# Substitutions in a nanobody against Cas2

The target is the CRISPR-associated endonuclease Cas2 from Bacteroides.

Target sequence: MYILITYDVDTTSKEGVRRLRCVAKACMDYGQRVQNSVFECKVTEAQYCLLKERIKSLIDMSLDSIRFYVLSKNENNRVEVVGVETAYKINDALII

Starting nanobody sequence: EVQLVESGGGLVQAGGSLRLSCAASGSISLIVIQRWYRQAPGKQRELVASITSVDDIDYVDSVKGRFTISRDNAENTLYLQMNSLKPEDTAVYYCWDLILGRGLRSYWGQGTQVTVSS

Here is the predicted structure of the unmutated complex.
Amino acid sequence: MYILITYDVDTTSKEGVRRLRCVAKACMDYGQRVQNSVFECKVTEAQYCLLKERIKSLIDMSLDSIRFYVLSKNENNRVEVVGVETAYKINDALII
Amino acid sequence: EVQLVESGGGLVQAGGSLRLSCAASGSISLIVIQRWYRQAPGKQRELVASITSVDDIDYVDSVKGRFTISRDNAENTLYLQMNSLKPEDTAVYYCWDLILGRGLRSYWGQGTQVTVSS
Repeated sequence: MYILITYDVDTTSKEGVRRLRCVAKACMDYGQRVQNSVFECKVTEAQYCLLKERIKSLIDMSLDSIRFYVLSKNENNRVEVVGVETAYKINDALII
Repeated sequence: EVQLVESGGGLVQAGGSLRLSCAASGSISLIVIQRWYRQAPGKQRELVASITSVDDIDYVDSVKGRFTISRDNAENTLYLQMNSLKPEDTAVYYCWDLILGRGLRSYWGQGTQVTVSS
């Protein structure tokens, strides 16, 4: 599976900087950092489930938002959102 | 807003070569995936080649060893080098970019005709 992860976190606080660092470390076990808070991962379905649970434990569910774009080669792309919903609507997040 | 413009199509004899280009312009933040598709008359559009932002490349079996996808990130240009062309490669070729901006959005080019004569 190919996954794009976008993490919306307020890095003006030390806590936000630490959370970003922890999330980046978790994502880079499976892929690369392509922007400051954007990661690309290549994972099995089982690894994806584990990564999601790990990231949920690392973020602040009341302040942070993270998007998991599940990108298949030939099939339905989808987005899964964890944390606070932002100005990005789920329907706006993937336009084909 | 992003625009994709294909070029390099044309008429070529079987066994010949063409190089397709797809130039992207506009507000381009992060190109995540780039693909070439083709559509022959009376057929559905099919994936030909794909490249990710981390250079993970894939091809449909019928073009492996003959076609090469590549890109120039400095010029925001995607390429398809097509060698050993066959009449079965005759189609309109489209580029497709998946770009992360406010959200993740795909863009299509207008297409370029490739015709391979026997």

All structures and outcomes described here come from computation, not from experiment.

## 1. D56->Y

D56->Y, in the nanobody's CDR2, was favored by the calculation over the starting design and was kept. The aspartate had formed a salt bridge with target K42, whereas the tyrosine only grazed target Q32 and E40. The benefit may have been indirect: nanobody T52 gained packing and a hydrogen bond with target E40, and nanobody R102 a backbone hydrogen bond to target R67, although nanobody L98 left target L71.

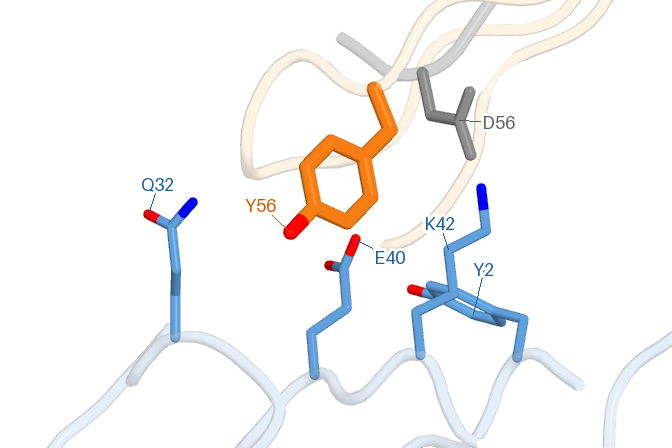
D56->Y, with the old side chain in gray, the new one in orange, and target Y2, Q32, E40 and K42 in blue. Only one of the repeated predictions is pictured each time, with dashes for its possible hydrogen bonds; a bond that most other predictions lack is treated as absent in the text.

## 2. L104->S

Against the best design so far, L104->S in CDR3 was strongly disfavored. The leucine had nestled among target L4, Y69, L71 and L94 while its backbone hydrogen-bonded with those of target A93 and I95. With serine, no reliable binding pose emerged, probably because a small polar group could not fill this hydrophobic site.

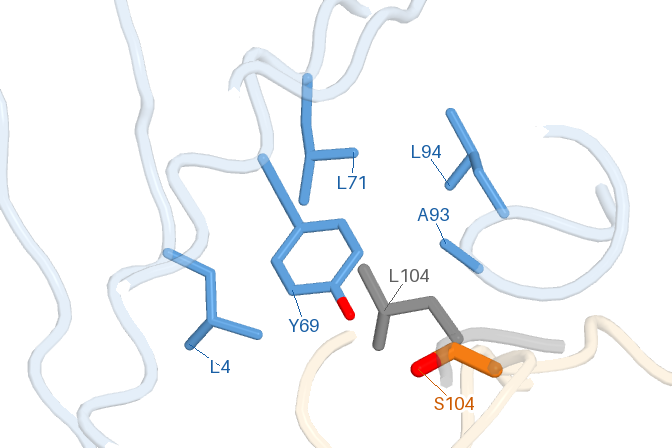
L104->S, overlaid on the earlier design's pose, with target L4, Y69, L71 and L94.

## 3. V32->L

The calculation strongly disfavored V32->L in CDR1. Valine had rested against target L4, and the leucine design could not be placed with confidence. Both residues are hydrophobic, so the trouble probably lay in size or shape.

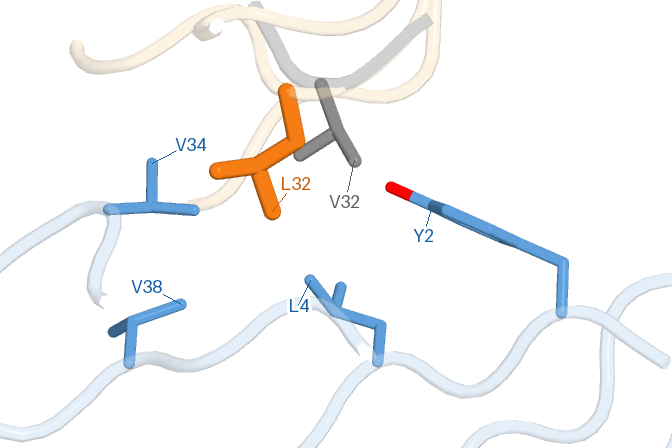
V32->L beside target Y2, L4, V34 and V38.

## 4. T52->I

In CDR2, T52->I was disfavored. Isoleucine kept the contact with target Y2 but lost threonine's packing and hydrogen bond with target E40. CDR3 also lost backbone hydrogen bonds to target R67 and A93. New contacts, including a hydrogen bond from nanobody R35 to the backbone of target S72, apparently did not compensate.

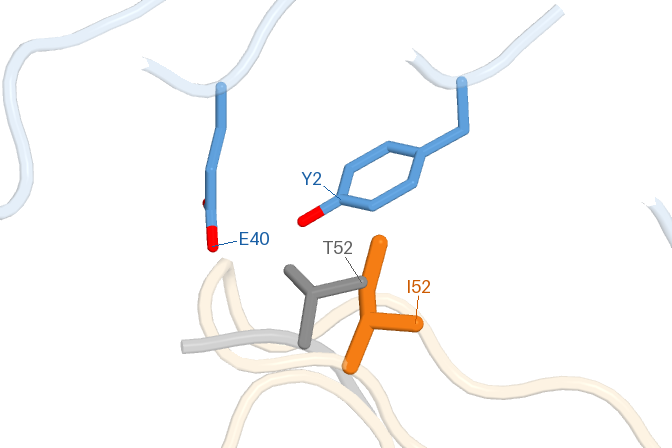
T52->I with target Y2 and E40.

## 5. S29->Q

S29->Q in CDR1 was favored by the calculation and joined D56->Y in the best design so far. Serine had made no lasting contact, whereas glutamine hydrogen-bonded to target Q35 through both backbone and side chain. Its longer polar reach plausibly outweighed the contacts lost between nanobody L30 and target Q35, and between nanobody T52 and target E40. Nanobody L98 and L100 also gained packing against target L71 and L4, respectively.

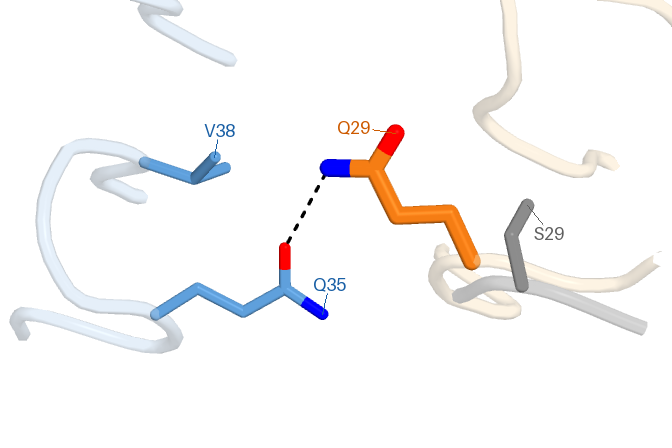
S29->Q near target Q35 and V38.

## 6. S106->V

The CDR3 substitution S106->V was heavily disfavored. Serine had paired its backbone with that of target I95 and leaned on target I96. Valine merely lay against I95, and nanobody L104 and R105 lost their own contacts with that residue. A side chain branched next to the backbone may have disturbed the pairing of CDR3 with the target's C-terminal tail.

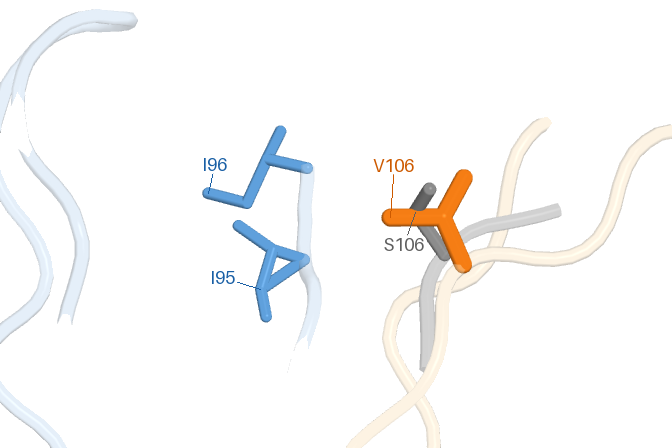
S106->V alongside target I95 and I96.

## 7. L104->V

With L104->V, the design was strongly disfavored by the calculation. Valine still reached target Y69 and L94, but not L4 or L71, and the backbone hydrogen bonds with target A93 and I95 disappeared. Hydrophobic character alone seemed insufficient here: leucine's reach may also have held the backbone in place.

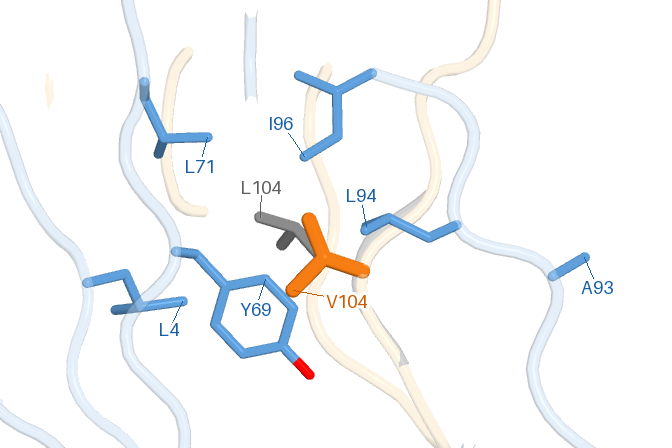
L104->V among target L4, Y69, L71, A93, L94 and I96.

## 8. Q34->K + V54->I

The calculation favored Q34->K + V54->I, and both substitutions were carried forward. Position 34 in CDR1 had no persistent target contact before or after. In CDR2, valine had touched only target Q32, while the larger isoleucine also covered target Y2 and E40. Nearby, nanobody T52 gained a hydrogen bond to target Y2, and nanobody Y56 settled against target Y2 and K42. Fuller CDR2 packing is a plausible explanation, but neither substitution was tested alone.

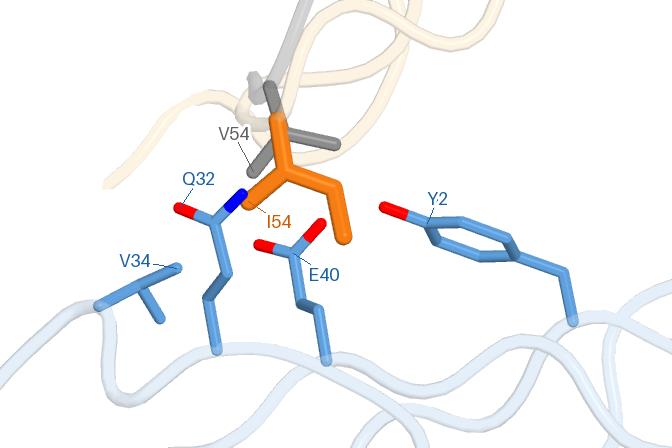
V54->I with target Y2, Q32, V34 and E40.

## 9. L104->I

Relative to the new best design so far, L104->I was strongly disfavored. Isoleucine contacted target Y69 and I96 but gave up target L4, L71 and L94, and both it and nanobody S106 lost their backbone pairing with the tail. Because isoleucine matches leucine in size, the position of the branch probably mattered.

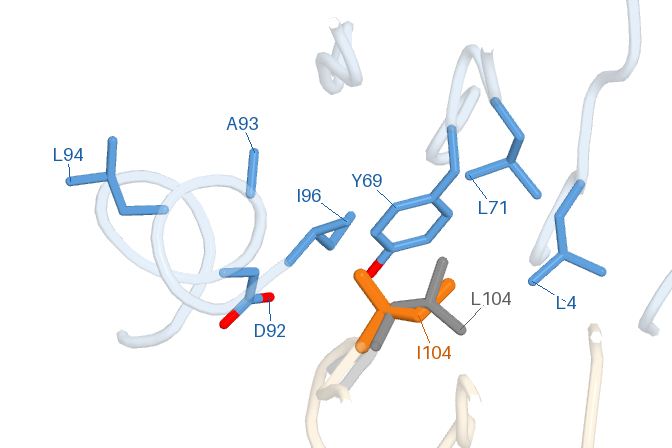
L104->I amid target L4, Y69, L71, L94 and I96.

## 10. G103->Q

G103->Q in CDR3 was roughly neutral in the calculation and was not kept. Glycine had brushed target Y69, Y88 and A93, and glutamine made firmer contact with Y88. That gain may have been offset as nanobody L98 lost target I96, and nanobody L104 lost both target L71 and its backbone bond with target A93.

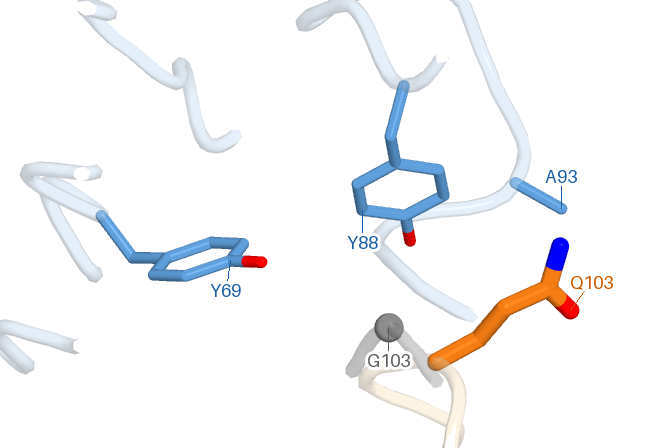
G103->Q next to target Y69, Y88 and A93.

## 11. Y56->S + L98->E

Together, Y56->S + L98->E were heavily disfavored. The CDR2 tyrosine had lain against target Y2 and K42, and the CDR3 leucine against target L71 and I96. No dependable complex was predicted after the change. Removing the ring, placing a charge beside hydrophobic residues, or both could have been responsible.

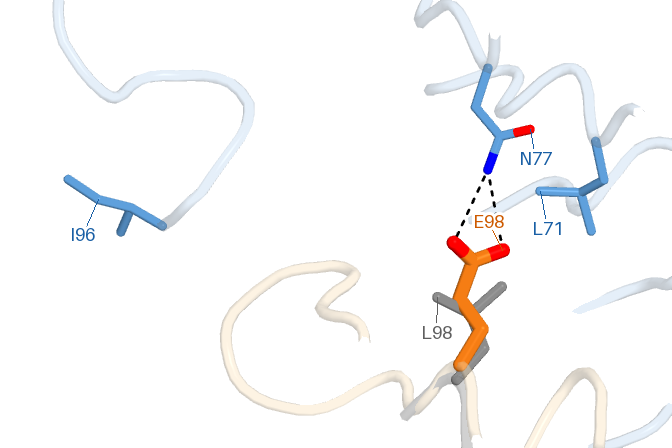
L98->E with target L71, N77 and I96.

## 12. L104->I + S106->M

The calculation strongly disfavored L104->I + S106->M. Both original CDR3 residues had paired with the backbone of the target's tail, and without them the nanobody's placement was uncertain. L104->I had already been costly alone, so the effect of methionine could not be judged.

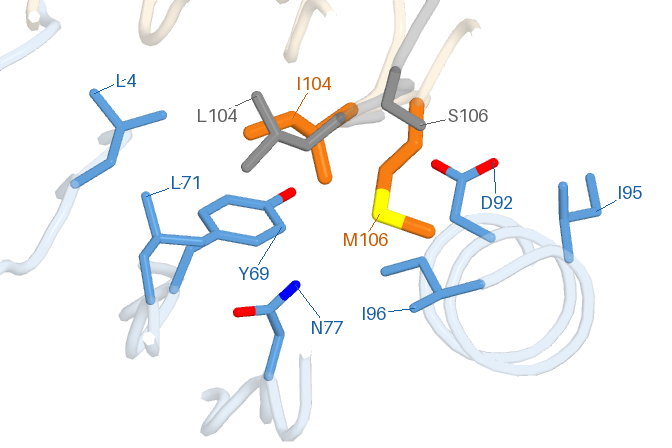
L104->I + S106->M near target L4, Y69, L71, I95 and I96.

## 13. V32->K

In CDR1, V32->K was strongly disfavored. Valine's contact with target L4 gave way to a model with no trustworthy binding arrangement. Lysine's charge probably suited that nonpolar spot poorly, but since leucine had also fared badly, extra length may have been enough.

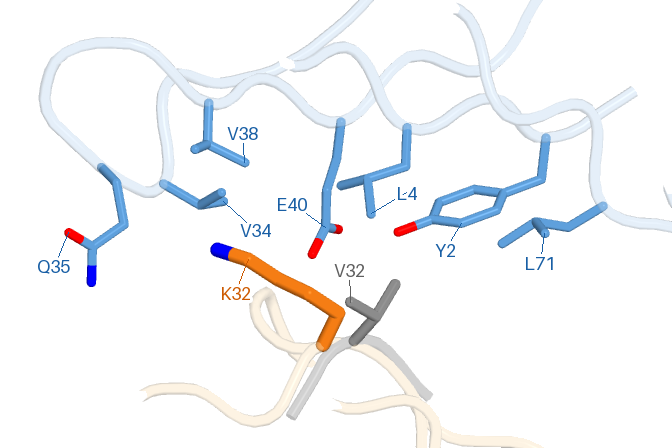
V32->K among target Y2, L4, V34, V38 and E40.

## 14. L100->M

L100->M in CDR3 was disfavored by a wide margin. Leucine had sat against target L4, T6 and V38, whereas methionine only skimmed L4 and T6. Nanobody T52 and I54 also lost contacts with target Y2. The flexible, unbranched chain apparently covered this patch of the target's strands less well.

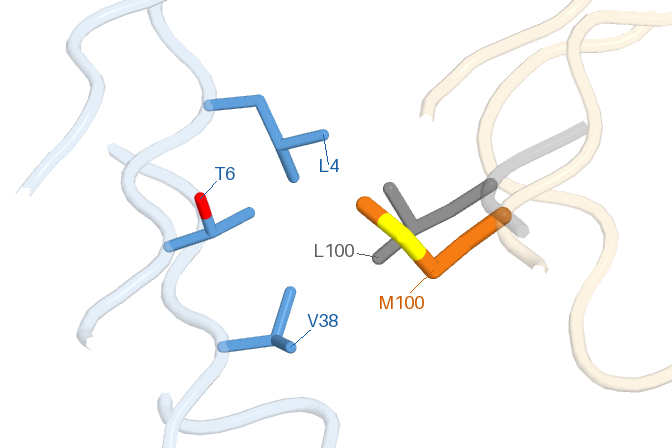
L100->M beside target L4, T6 and V38.

## 15. L100->T

The design carrying L100->T was strongly disfavored by the calculation. It yielded no convincing pose, and the shorter, more polar threonine probably could not replace leucine against target L4, T6 and V38. Taken with methionine, this suggested a need for both hydrophobic bulk and a particular shape.

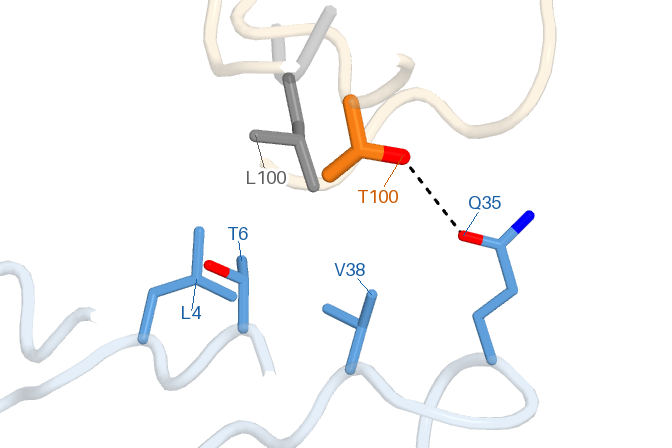
L100->T with target L4, T6, Q35 and V38.

## 16. L30->G

The calculation heavily disfavored L30->G in CDR1. Leucine had leaned on target Q35, and the glycine design could not be positioned reliably. Glycine removes the side chain and frees the backbone, so lost packing or a looser loop could explain the result.

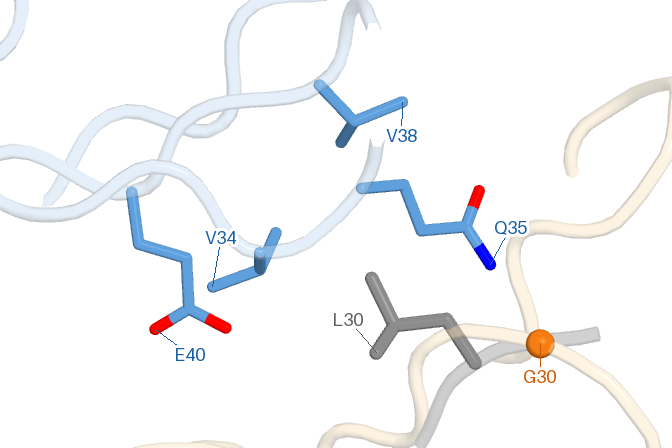
L30->G near target V34, Q35, V38 and E40.

## 17. S53->L + S106->N

S53->L + S106->N, spanning CDR2 and CDR3, was strongly disfavored. Position 53 traded a hydrogen bond to target E40 for nonpolar contact with target V34, while position 106 lost its hold on target I95 and I96. Hydrogen bonds from nanobody Q29 to target Q35 and from nanobody T52 to target Y2 vanished too. With losses across all three loops, neither substitution could be singled out.

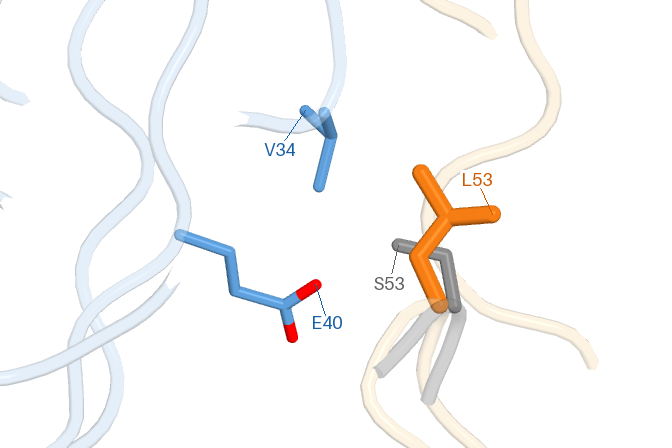
S53->L beside target V34 and E40.

## 18. L98->F

In CDR3, L98->F was sharply disfavored by the calculation. Leucine had fitted against target L71 and I96, but phenylalanine left the binding mode unresolved. Although hydrophobic, the rigid ring may have been too bulky for that space.

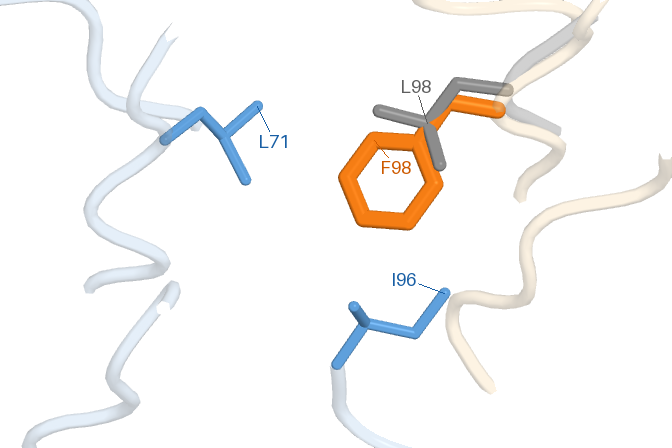
L98->F with target L71 and I96.

## 19. S53->L + Y56->D

The calculation disfavored S53->L + Y56->D in CDR2. Leucine touched target V34 and E40 but could not supply serine's hydrogen bond to E40. Aspartate restored the salt bridge with target K42 while giving up the ring's contact with target Y2, and nanobody T52 lost its hydrogen bond there. This agreed with the earlier preference for tyrosine at position 56, though either substitution could have contributed.

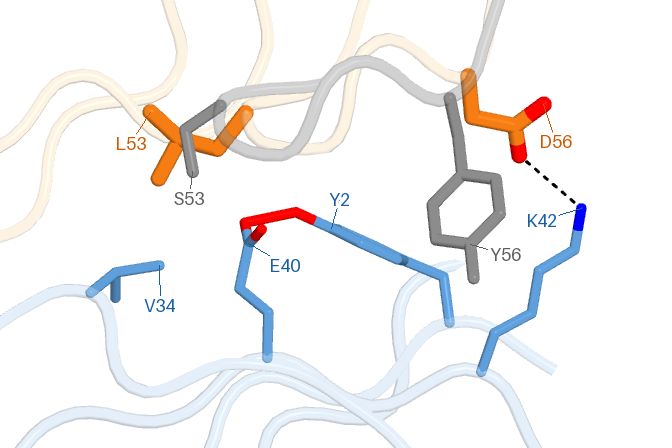
S53->L + Y56->D with target Y2, V34, E40 and K42.

## What this target wants from a binder

The best design overall carried S29->Q + Q34->K + V54->I + D56->Y. It was strongly favored by the calculation over the starting nanobody, and its interface was predicted with confidence.

Final sequence: EVQLVESGGGLVQAGGSLRLSCAASGSIQLIVIKRWYRQAPGKQRELVASITSIDYIDYVDSVKGRFTISRDNAENTLYLQMNSLKPEDTAVYYCWDLILGRGLRSYWGQGTQVTVSS

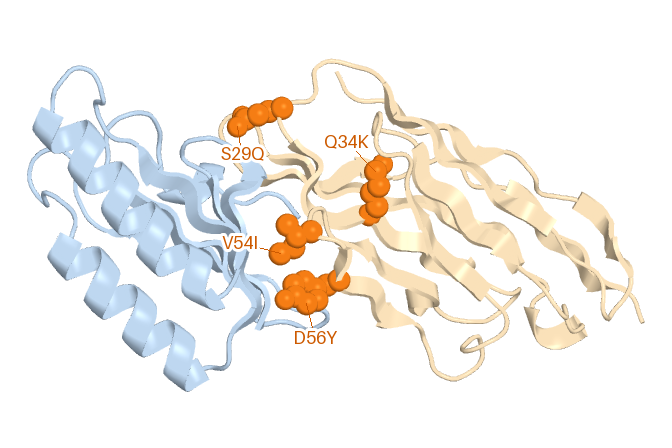
The whole final complex, with the target in pale blue, the nanobody in pale orange and the substituted side chains as orange spheres.

The predictions favor a closely fitted hydrophobic core built from CDR3 leucines: L104 against target L4, Y69, L71 and L94, nanobody L100 against target L4, T6 and V38, and nanobody L98 against target L71 and I96. They also favor keeping CDR3 paired with the backbone of target A93 and I95, with a small serine at nanobody position 106.

In CDR1, the preferred residues are a compact V32 against target L4, and a hydrogen-bonding Q29 and nonpolar L30 at target Q35. In CDR2, the favored design uses the small hydroxyl residues T52 and S53 to bond with target Y2 and E40, while its bulkier I54 and Y56 cover target Y2, Q32, E40 and K42. The evidence for nanobody positions 34, 53 and 54 comes only from paired substitutions.

The predictions argue against shortening or reshaping the core leucines, even conservatively. They also discourage a longer side chain at nanobody position 32, an aromatic ring at 98, glycine at 30, isoleucine at 52 and any substitution that pulls CDR3 from the target's tail. The modelled gains came from CDR1 and CDR2, with the hydrophobic core left intact.